# Side-chain replacements in a minibinder against a DUF2255 family protein

The target was a DUF2255 family protein from Microbacteriaceae, or possibly one domain of it. Its site comprised a largely nonpolar pocket bordered by a short strand and by charged and polar residues.

Target sequence: MSTWNPDDLSALERAREVRVAGRRADGTLRPLVTIWDVVVDGAVYVRSARGAEGGWYRGVLAGTGGALEWDGTPRDVVYASDSSADEAVDAAYFAKYGDTSSSRTMIAPGAVATTLRVDPA

Starting binder, 64 residues: MTEKEKEKIYKKFLKVYKKYSKKEQEEIAETLRKIIKKLAKILGKNAEIVQLLSFIRDKLTFLQ

Predicted starting complex, target first:
Amino acid sequence: MSTWNPDDLSALERAREVRVAGRRADGTLRPLVTIWDVVVDGAVYVRSARGAEGGWYRGVLAGTGGALEWDGTPRDVVYASDSSADEAVDAAYFAKYGDTSSSRTMIAPGAVATTLRVDPA
Amino acid sequence: MTEKEKEKIYKKFLKVYKKYSKKEQEEIAETLRKIIKKLAKILGKNAEIVQLLSFIRDKLTFLQ
């Protein structure tokens, strides 16, 4: 399990949107999809606004690892289900995006159930 | 502008947006992102038009 270098973490915290993709069994990358991300205690978390029905989320779960892009160059990452920090992740969504109908979607049970930690590969 | 007012505008936008292909929808969303960046630089991120367009962008992002 790798950790993010500080400059990348800072950029991931500042970026309003990131792009994600899962990798297929044959090693090819699925199409990149724009989503939200939050940083909590040196770790990066993502959730599916569509919950378990989210296409990008299903794609990530179907394969091994994938990519995360925040600066125009996709980087290899691994995704892991991680419910250990849900309250802090909820708070991070509100802190980053404000209290709006969109951020409230991210803390609803369906989205919370899809919480993934994203680590460098 | 209130969230209710922004939602009303978003729903009108969405009705037209849904008529486009997935490829065209992606192009529209990327164009919107570029416009928001430019307008935020010119007008400030708190300008009402920038906040409205940002609201629409976030809603479109969540359709995926």

All structures and effects on binding reported here were computed, and none was measured in a laboratory. Each mutant was made from the best design so far, the incumbent, and its replacements were carried forward only if it outranked that design.

## The binder's C-terminal end

L63V shortened a leucine in the binder's third helix that only grazed target Arg50. Relative to the starting design, it was predicted to strongly disfavor complex formation. Val63 still grazed Arg50, but binder Gln64 lost its hydrogen bond to the backbone of target Thr34. A β-branched residue may have distorted the end of the helix.

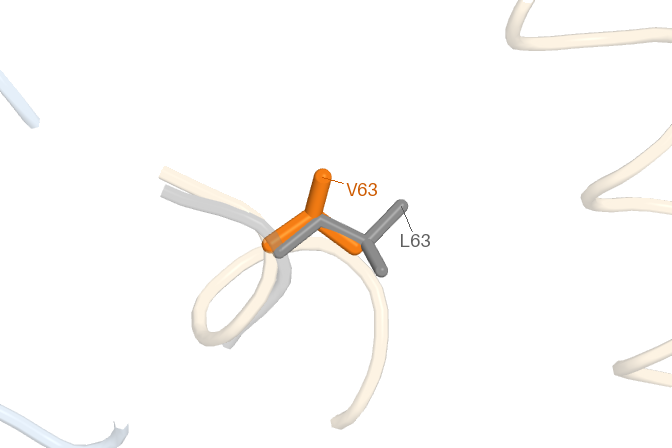
L63V is shown with the old side chain gray and the new one orange; target residues, blue in other close-ups, are too distant to be drawn. Each close-up shows one of several predicted models, with close polar atoms joined by dashes; a bond that most other predictions lack is treated as absent in the text.

K6M+Q64R replaced Lys6, a first-helix residue without a persistent target contact, and Gln64, which lay against target Val33 and hydrogen-bonded to the Thr34 backbone. Predicted affinity was higher, and the mutant became the incumbent. Arg64 kept only the Val33 contact, Met6 found no steady partner, and binder Glu3 gained packing against target Ser101. These contacts did not reveal which replacement helped.

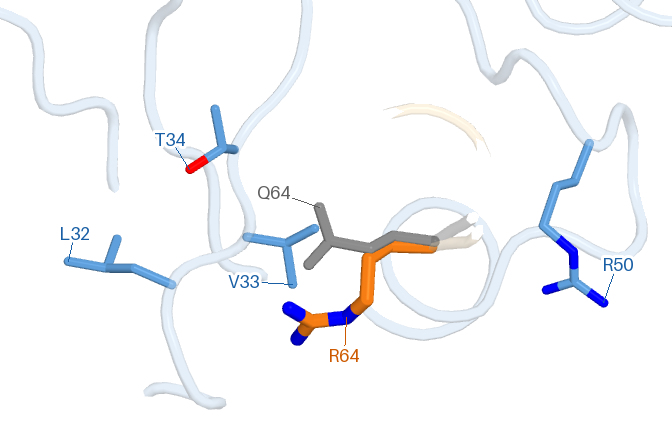
Q64R is shown with target Leu32, Val33, Thr34 and Arg50.

## Polar contacts around target Glu17 and Ser101

K59Q+T61F altered two third-helix residues: Lys59 hydrogen-bonded to target Ser101, while Thr61 hydrogen-bonded to target Glu17 and touched Thr34. Modelled recognition of the target deteriorated sharply. The mutant could not be placed reliably. Phenylalanine lacks threonine's hydroxyl and may have crowded the strand, although K59Q could also have contributed.

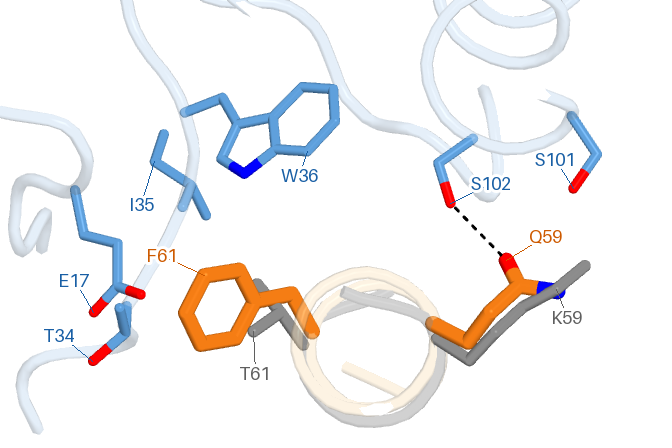
K59Q+T61F is shown with target Glu17, Thr34, Trp36 and Ser101.

E3R+R57K changed Glu3, in the first helix, which formed a salt bridge with target Arg104 and engaged Ser101 through packing and a backbone hydrogen bond. It also changed Arg57, in the third, which rested against target Arg16. The target was predicted to be bound far worse than by the incumbent. No dependable binding mode emerged, plausibly in part because Arg3 would repel target Arg104.

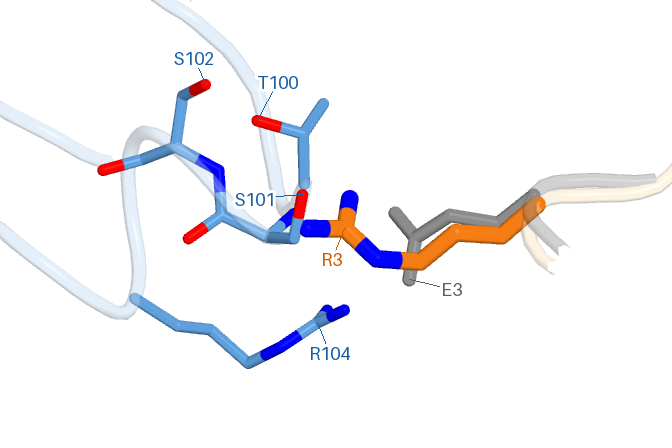
E3R is overlaid on the earlier pose, with target Thr100, Ser101, Ser102 and Arg104.

R33K+R64A replaced Arg33, a second-helix residue that paired with target Glu17 and touched Thr34, and Arg64, which touched target Val33. Grafting both onto the incumbent loosened its predicted grip. Lys33 kept the salt bridge without the Thr34 contact, Ala64 traded Val33 for a main-chain hydrogen bond with target Gly55, and binder Glu3 stopped packing against Ser101. Reduced packing was a possible cause.

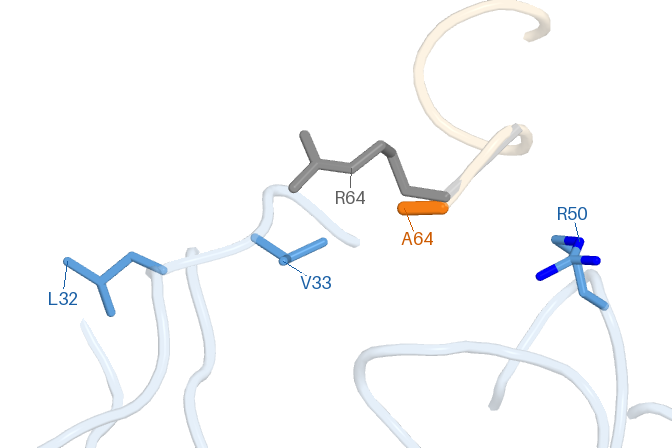
R64A is shown with target Leu32, Val33 and Arg50.

R33E reversed the charge of the same binder arginine beside target Glu17 and Thr34. As a result, much of the computed affinity was lost. Glu33 sat close to Glu17, suggesting that an attraction had turned into a repulsion.

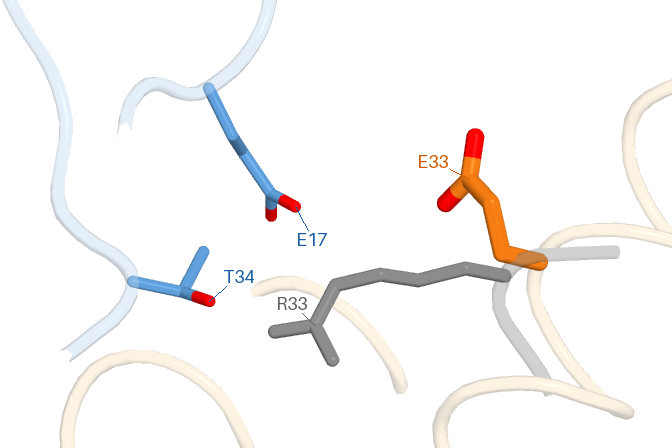
R33E is shown with target Glu17 and Thr34.

E30W+D58V replaced Glu30, in the second helix and without a steady target partner, and Asp58, in the third, which formed a salt bridge with target Arg16 and lay against Trp36 near Glu17. In the model, the pair seemed to disfavor complex formation heavily. The binder's position became uncertain. Valine could not pair with Arg16, a likely cost, though the added tryptophan was not tested separately.

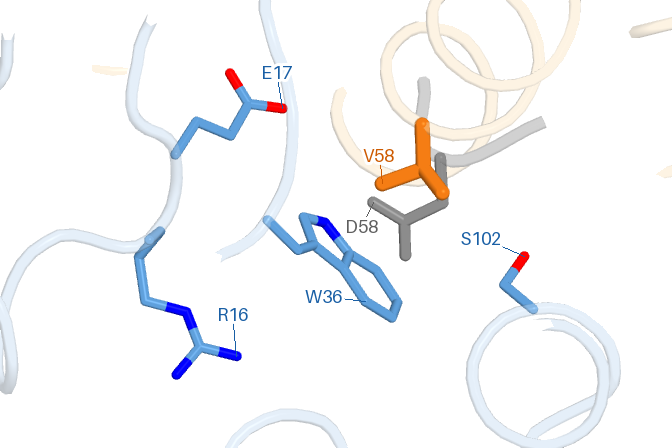
D58V is shown with target Arg16, Glu17, Trp36 and Ser102.

E3V put a nonpolar side chain in place of the glutamate that engaged target Ser101 and Arg104. Expected affinity was far lower than the incumbent's. No reliable complex was obtained, which suggested that the carboxylate, able to accept hydrogen bonds and pair with arginine, helped anchor the first helix.

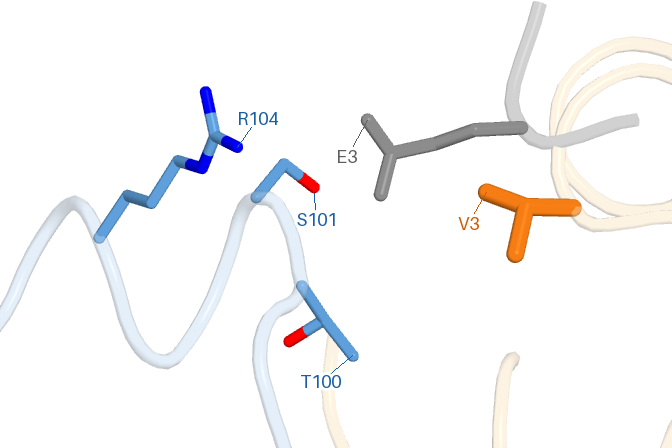
E3V is shown with target Thr100, Ser101 and Arg104.

## The target's Trp36 pocket and its rim

K59D+F62S changed Lys59, the partner of target Ser101, and Phe62, which reached from the third helix into the pocket of target Trp36, Ala49, Ser102, Thr105 and Met106. Recognition was predicted to deteriorate severely. The mutant had no well-defined placement. Serine probably left the pocket underfilled, but the charge reversal may have mattered too.

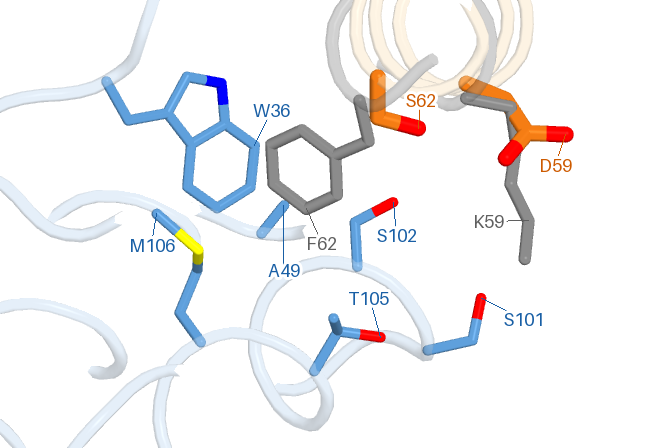
K59D+F62S is overlaid on the earlier pose, with target Trp36, Ala49, Ser101 and Met106.

R57N removed the binder arginine that lay against target Arg16 despite their shared charge. Following this replacement, the target was bound worse in the model. Asn57 hydrogen-bonded to target Glu17 while binder Thr61 lost its own bond to that residue, and binder Glu3 exchanged packing against Ser101 for another hydrogen bond. The lost contacts apparently outweighed any relief from repulsion.

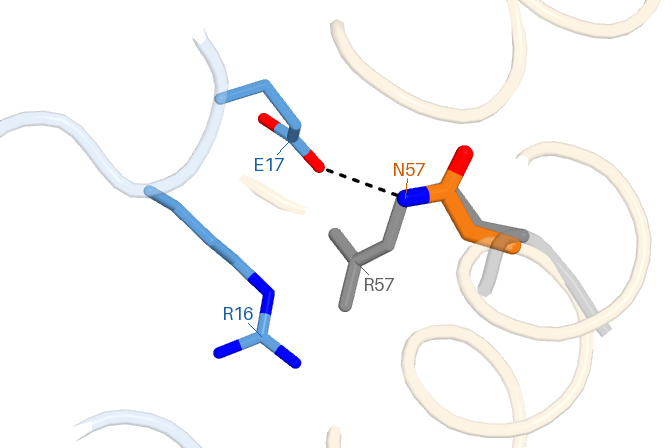
R57N is shown with target Arg16 and Glu17.

E3D+F62Y shortened the acid facing target Ser101 and Arg104 and added a hydroxyl to the ring in the pocket. Together they greatly loosened the computed grip. No trustworthy arrangement resulted. Aspartate may have fallen short of its partners, or the pocket may have been unable to accommodate the hydroxyl.

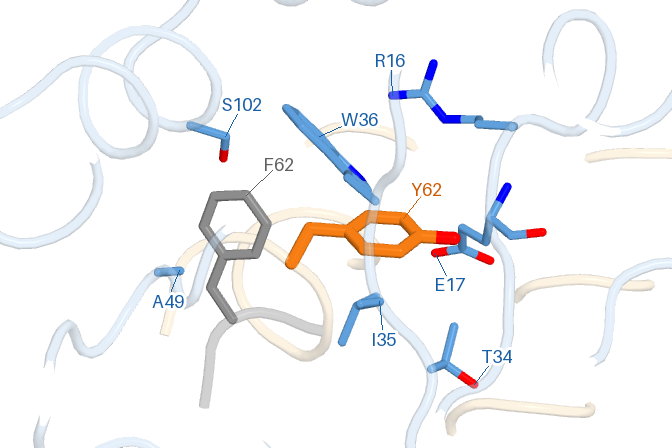
F62Y is overlaid on the earlier pose, with target Glu17, Ile35, Trp36, Ala49 and Ser102.

T61K replaced the threonine that contacted target Glu17 and Thr34. A large loss of predicted affinity resulted. The binder could not be positioned with confidence. Although lysine complements Glu17 in charge, this position appeared to need a compact side chain, consistent with the earlier phenylalanine mutant.

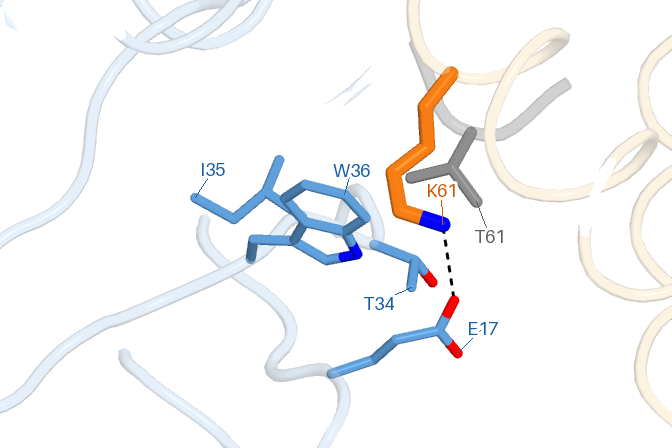
T61K is shown with target Glu17, Thr34, Ile35 and Trp36.

D58Q+F62I neutralized the partner of target Arg16 and exchanged the ring in the pocket for a β-branched side chain. Relative to the incumbent, it was predicted to strongly disfavor complex formation. Ile62 touched the same pocket residues, and Gln58 kept Trp36 and hydrogen-bonded to target Thr100. The salt bridges from binder positions 58 and 33 disappeared, while Arg57 switched from target Arg16 to Glu17. This reshuffling of charge pairs may have cost more than new contacts with target Thr34 and Ile35 returned.

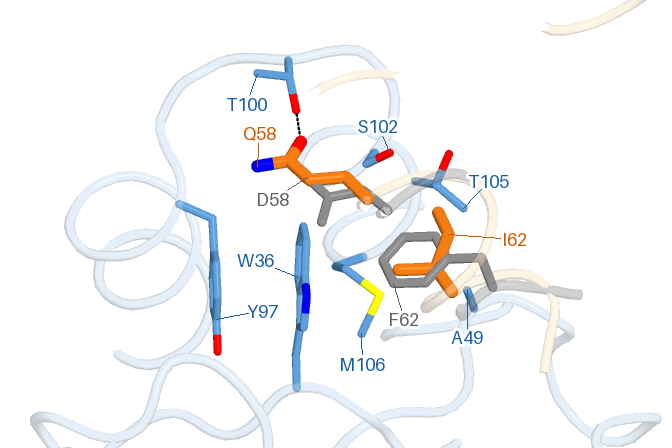
D58Q+F62I is shown with target Trp36, Ala49, Thr100, Thr105 and Met106.

T61R+F62K placed positive charges at the threonine beside target Glu17 and at the phenylalanine in the pocket. Computed affinity was far lower. No credible binding geometry was found. Burying lysine among nonpolar groups is generally costly, and arginine was probably too long for position 61.

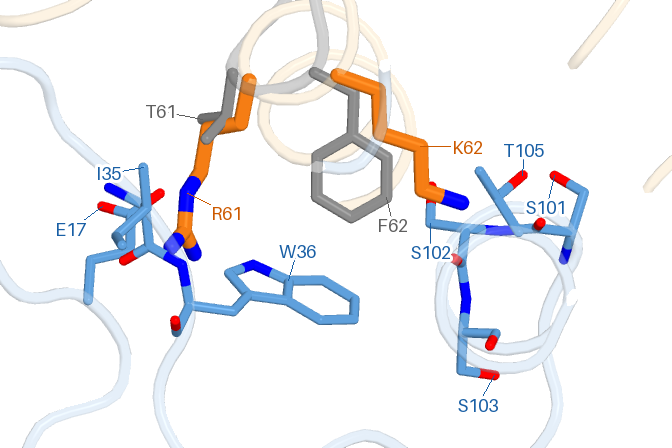
T61R+F62K is overlaid on the earlier pose, with target Glu17, Ile35, Trp36, Ser102 and Thr105.

F62L substituted a smaller aliphatic group for the ring that lay among target Trp36, Ala49, Ser102, Thr105 and Met106. Predicted recognition improved, and this mutant became the incumbent. Leu62 kept those contacts except Thr105, and binder Thr61 gained packing against target Ile35. Leucine may have let the helix settle closer to the strand while keeping the pocket occupied.

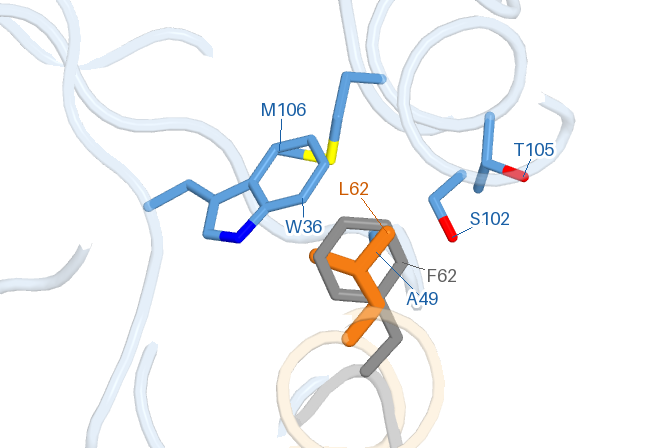
F62L is shown with target Trp36, Ala49, Ser102, Thr105 and Met106.

E3H+L62Y replaced Glu3, then touching target Thr100, Ser101 and Arg104, and the leucine in the pocket. The target was expected to be bound far worse than by the incumbent. The modelled interface was too uncertain to interpret. Either loss of the carboxylate or the bulkier, more polar tyrosine could have been responsible.

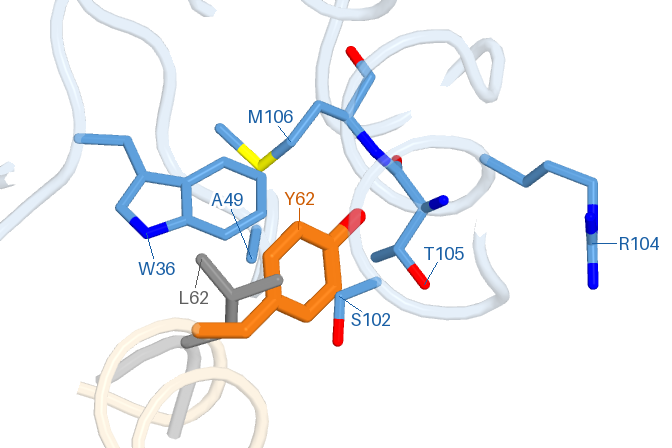
L62Y is overlaid on the earlier pose, with target Trp36, Ala49, Arg104, Thr105 and Met106.

## The target's Val33 strand and neighboring contacts

R64G removed the terminal side chain that rested on target Val33. It left the incumbent's modelled grip about unchanged and was not carried forward. Gly64 made a main-chain hydrogen bond with target Gly55, and binder Leu62 reached Thr105. Either these contacts compensated or the arginine had contributed little.

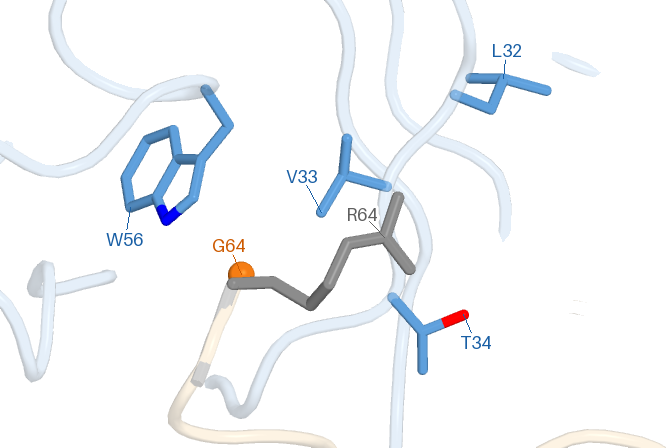
R64G is shown with target Leu32, Val33, Thr34 and Trp56.

L32V+R64N changed the binder's own Leu32, a second-helix residue with no lasting target contact, and the arginine against target Val33. Predicted affinity was gained, making the mutant the incumbent. Val32 likewise had no steady partner, whereas Asn64 kept Val33 and hydrogen-bonded to the target Thr34 backbone. Binder Glu3 added a hydrogen bond to Ser101, and Arg33 lost packing against Glu17. The short amide plausibly suited the strand, but neither replacement was tested alone.

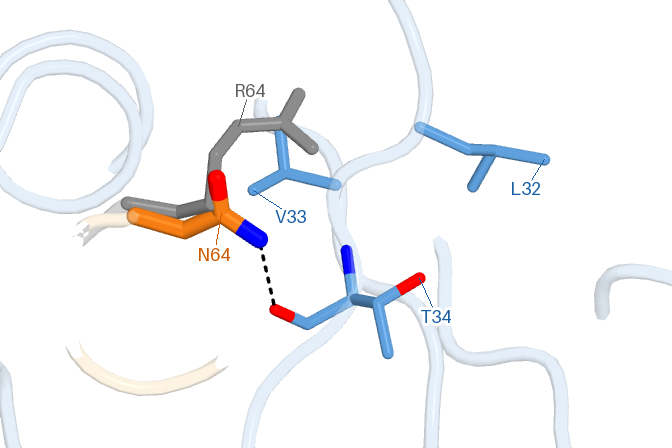
R64N is shown with target Leu32, Val33 and Thr34.

R33Y+L62F replaced the arginine paired with target Glu17 and returned the leucine in the pocket to phenylalanine. The target was predicted to be bound worse, so the incumbent stood. Tyr33 only brushed Glu17, binder Arg57 took up a salt bridge with it, and Phe62 touched the same residues as leucine had. Earlier single replacements at these positions suggested that both changes contributed.

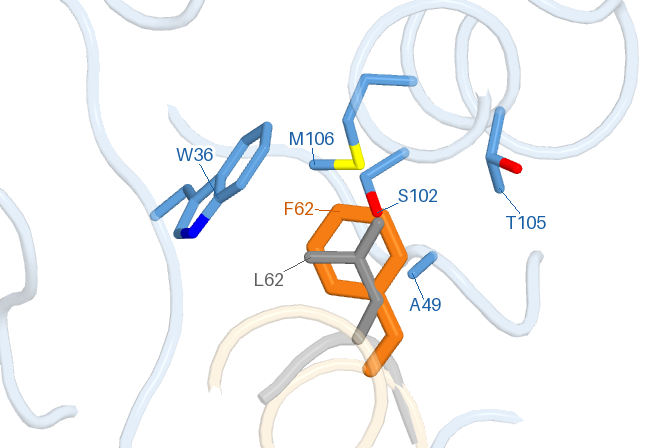
L62F is shown with target Trp36, Ala49, Ser102, Thr105 and Met106.

## The interface as a whole

The best design carried K6M+L32V+F62L+Q64N. It had a confidently modelled interface and was predicted to bind far better than the starting design.

Final sequence: MTEKEMEKIYKKFLKVYKKYSKKEQEEIAETVRKIIKKLAKILGKNAEIVQLLSFIRDKLTLLN

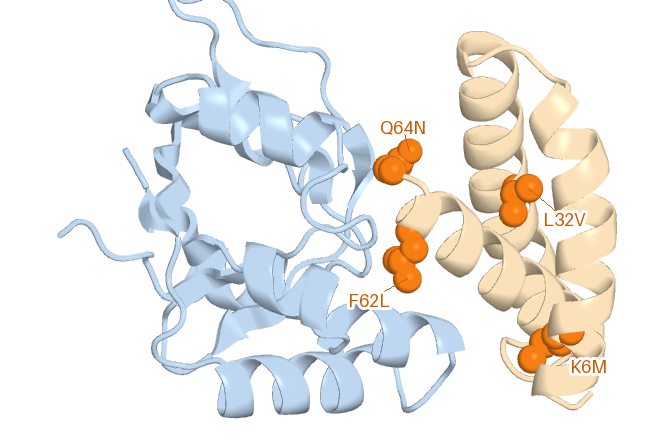
The final complex is shown with the target pale blue, the binder pale orange and the side chains that differ from the start as orange spheres.

The predictions favored a nonpolar side chain at binder position 62 in the target's Trp36 pocket, with leucine ahead of phenylalanine. Serine, lysine, tyrosine and isoleucine appeared there only in poorly ranked double mutants, so their individual costs remained uncertain.

Around the pocket, the predictions favored glutamate at binder position 3 near target Ser101 and Arg104, arginine at 33 opposite Glu17, and a compact threonine at 61 between Glu17 and the strand. Binder Asp58, paired with target Arg16, and Lys59, bonded to Ser101, were supported only by double mutants. Position 64 was more permissive, with asparagine offering both packing and a backbone hydrogen bond. The clearest choices to avoid, each predicted to weaken binding on its own, were valine at 3 or 63, glutamate at 33, lysine at 61 and, less severely, asparagine at 57.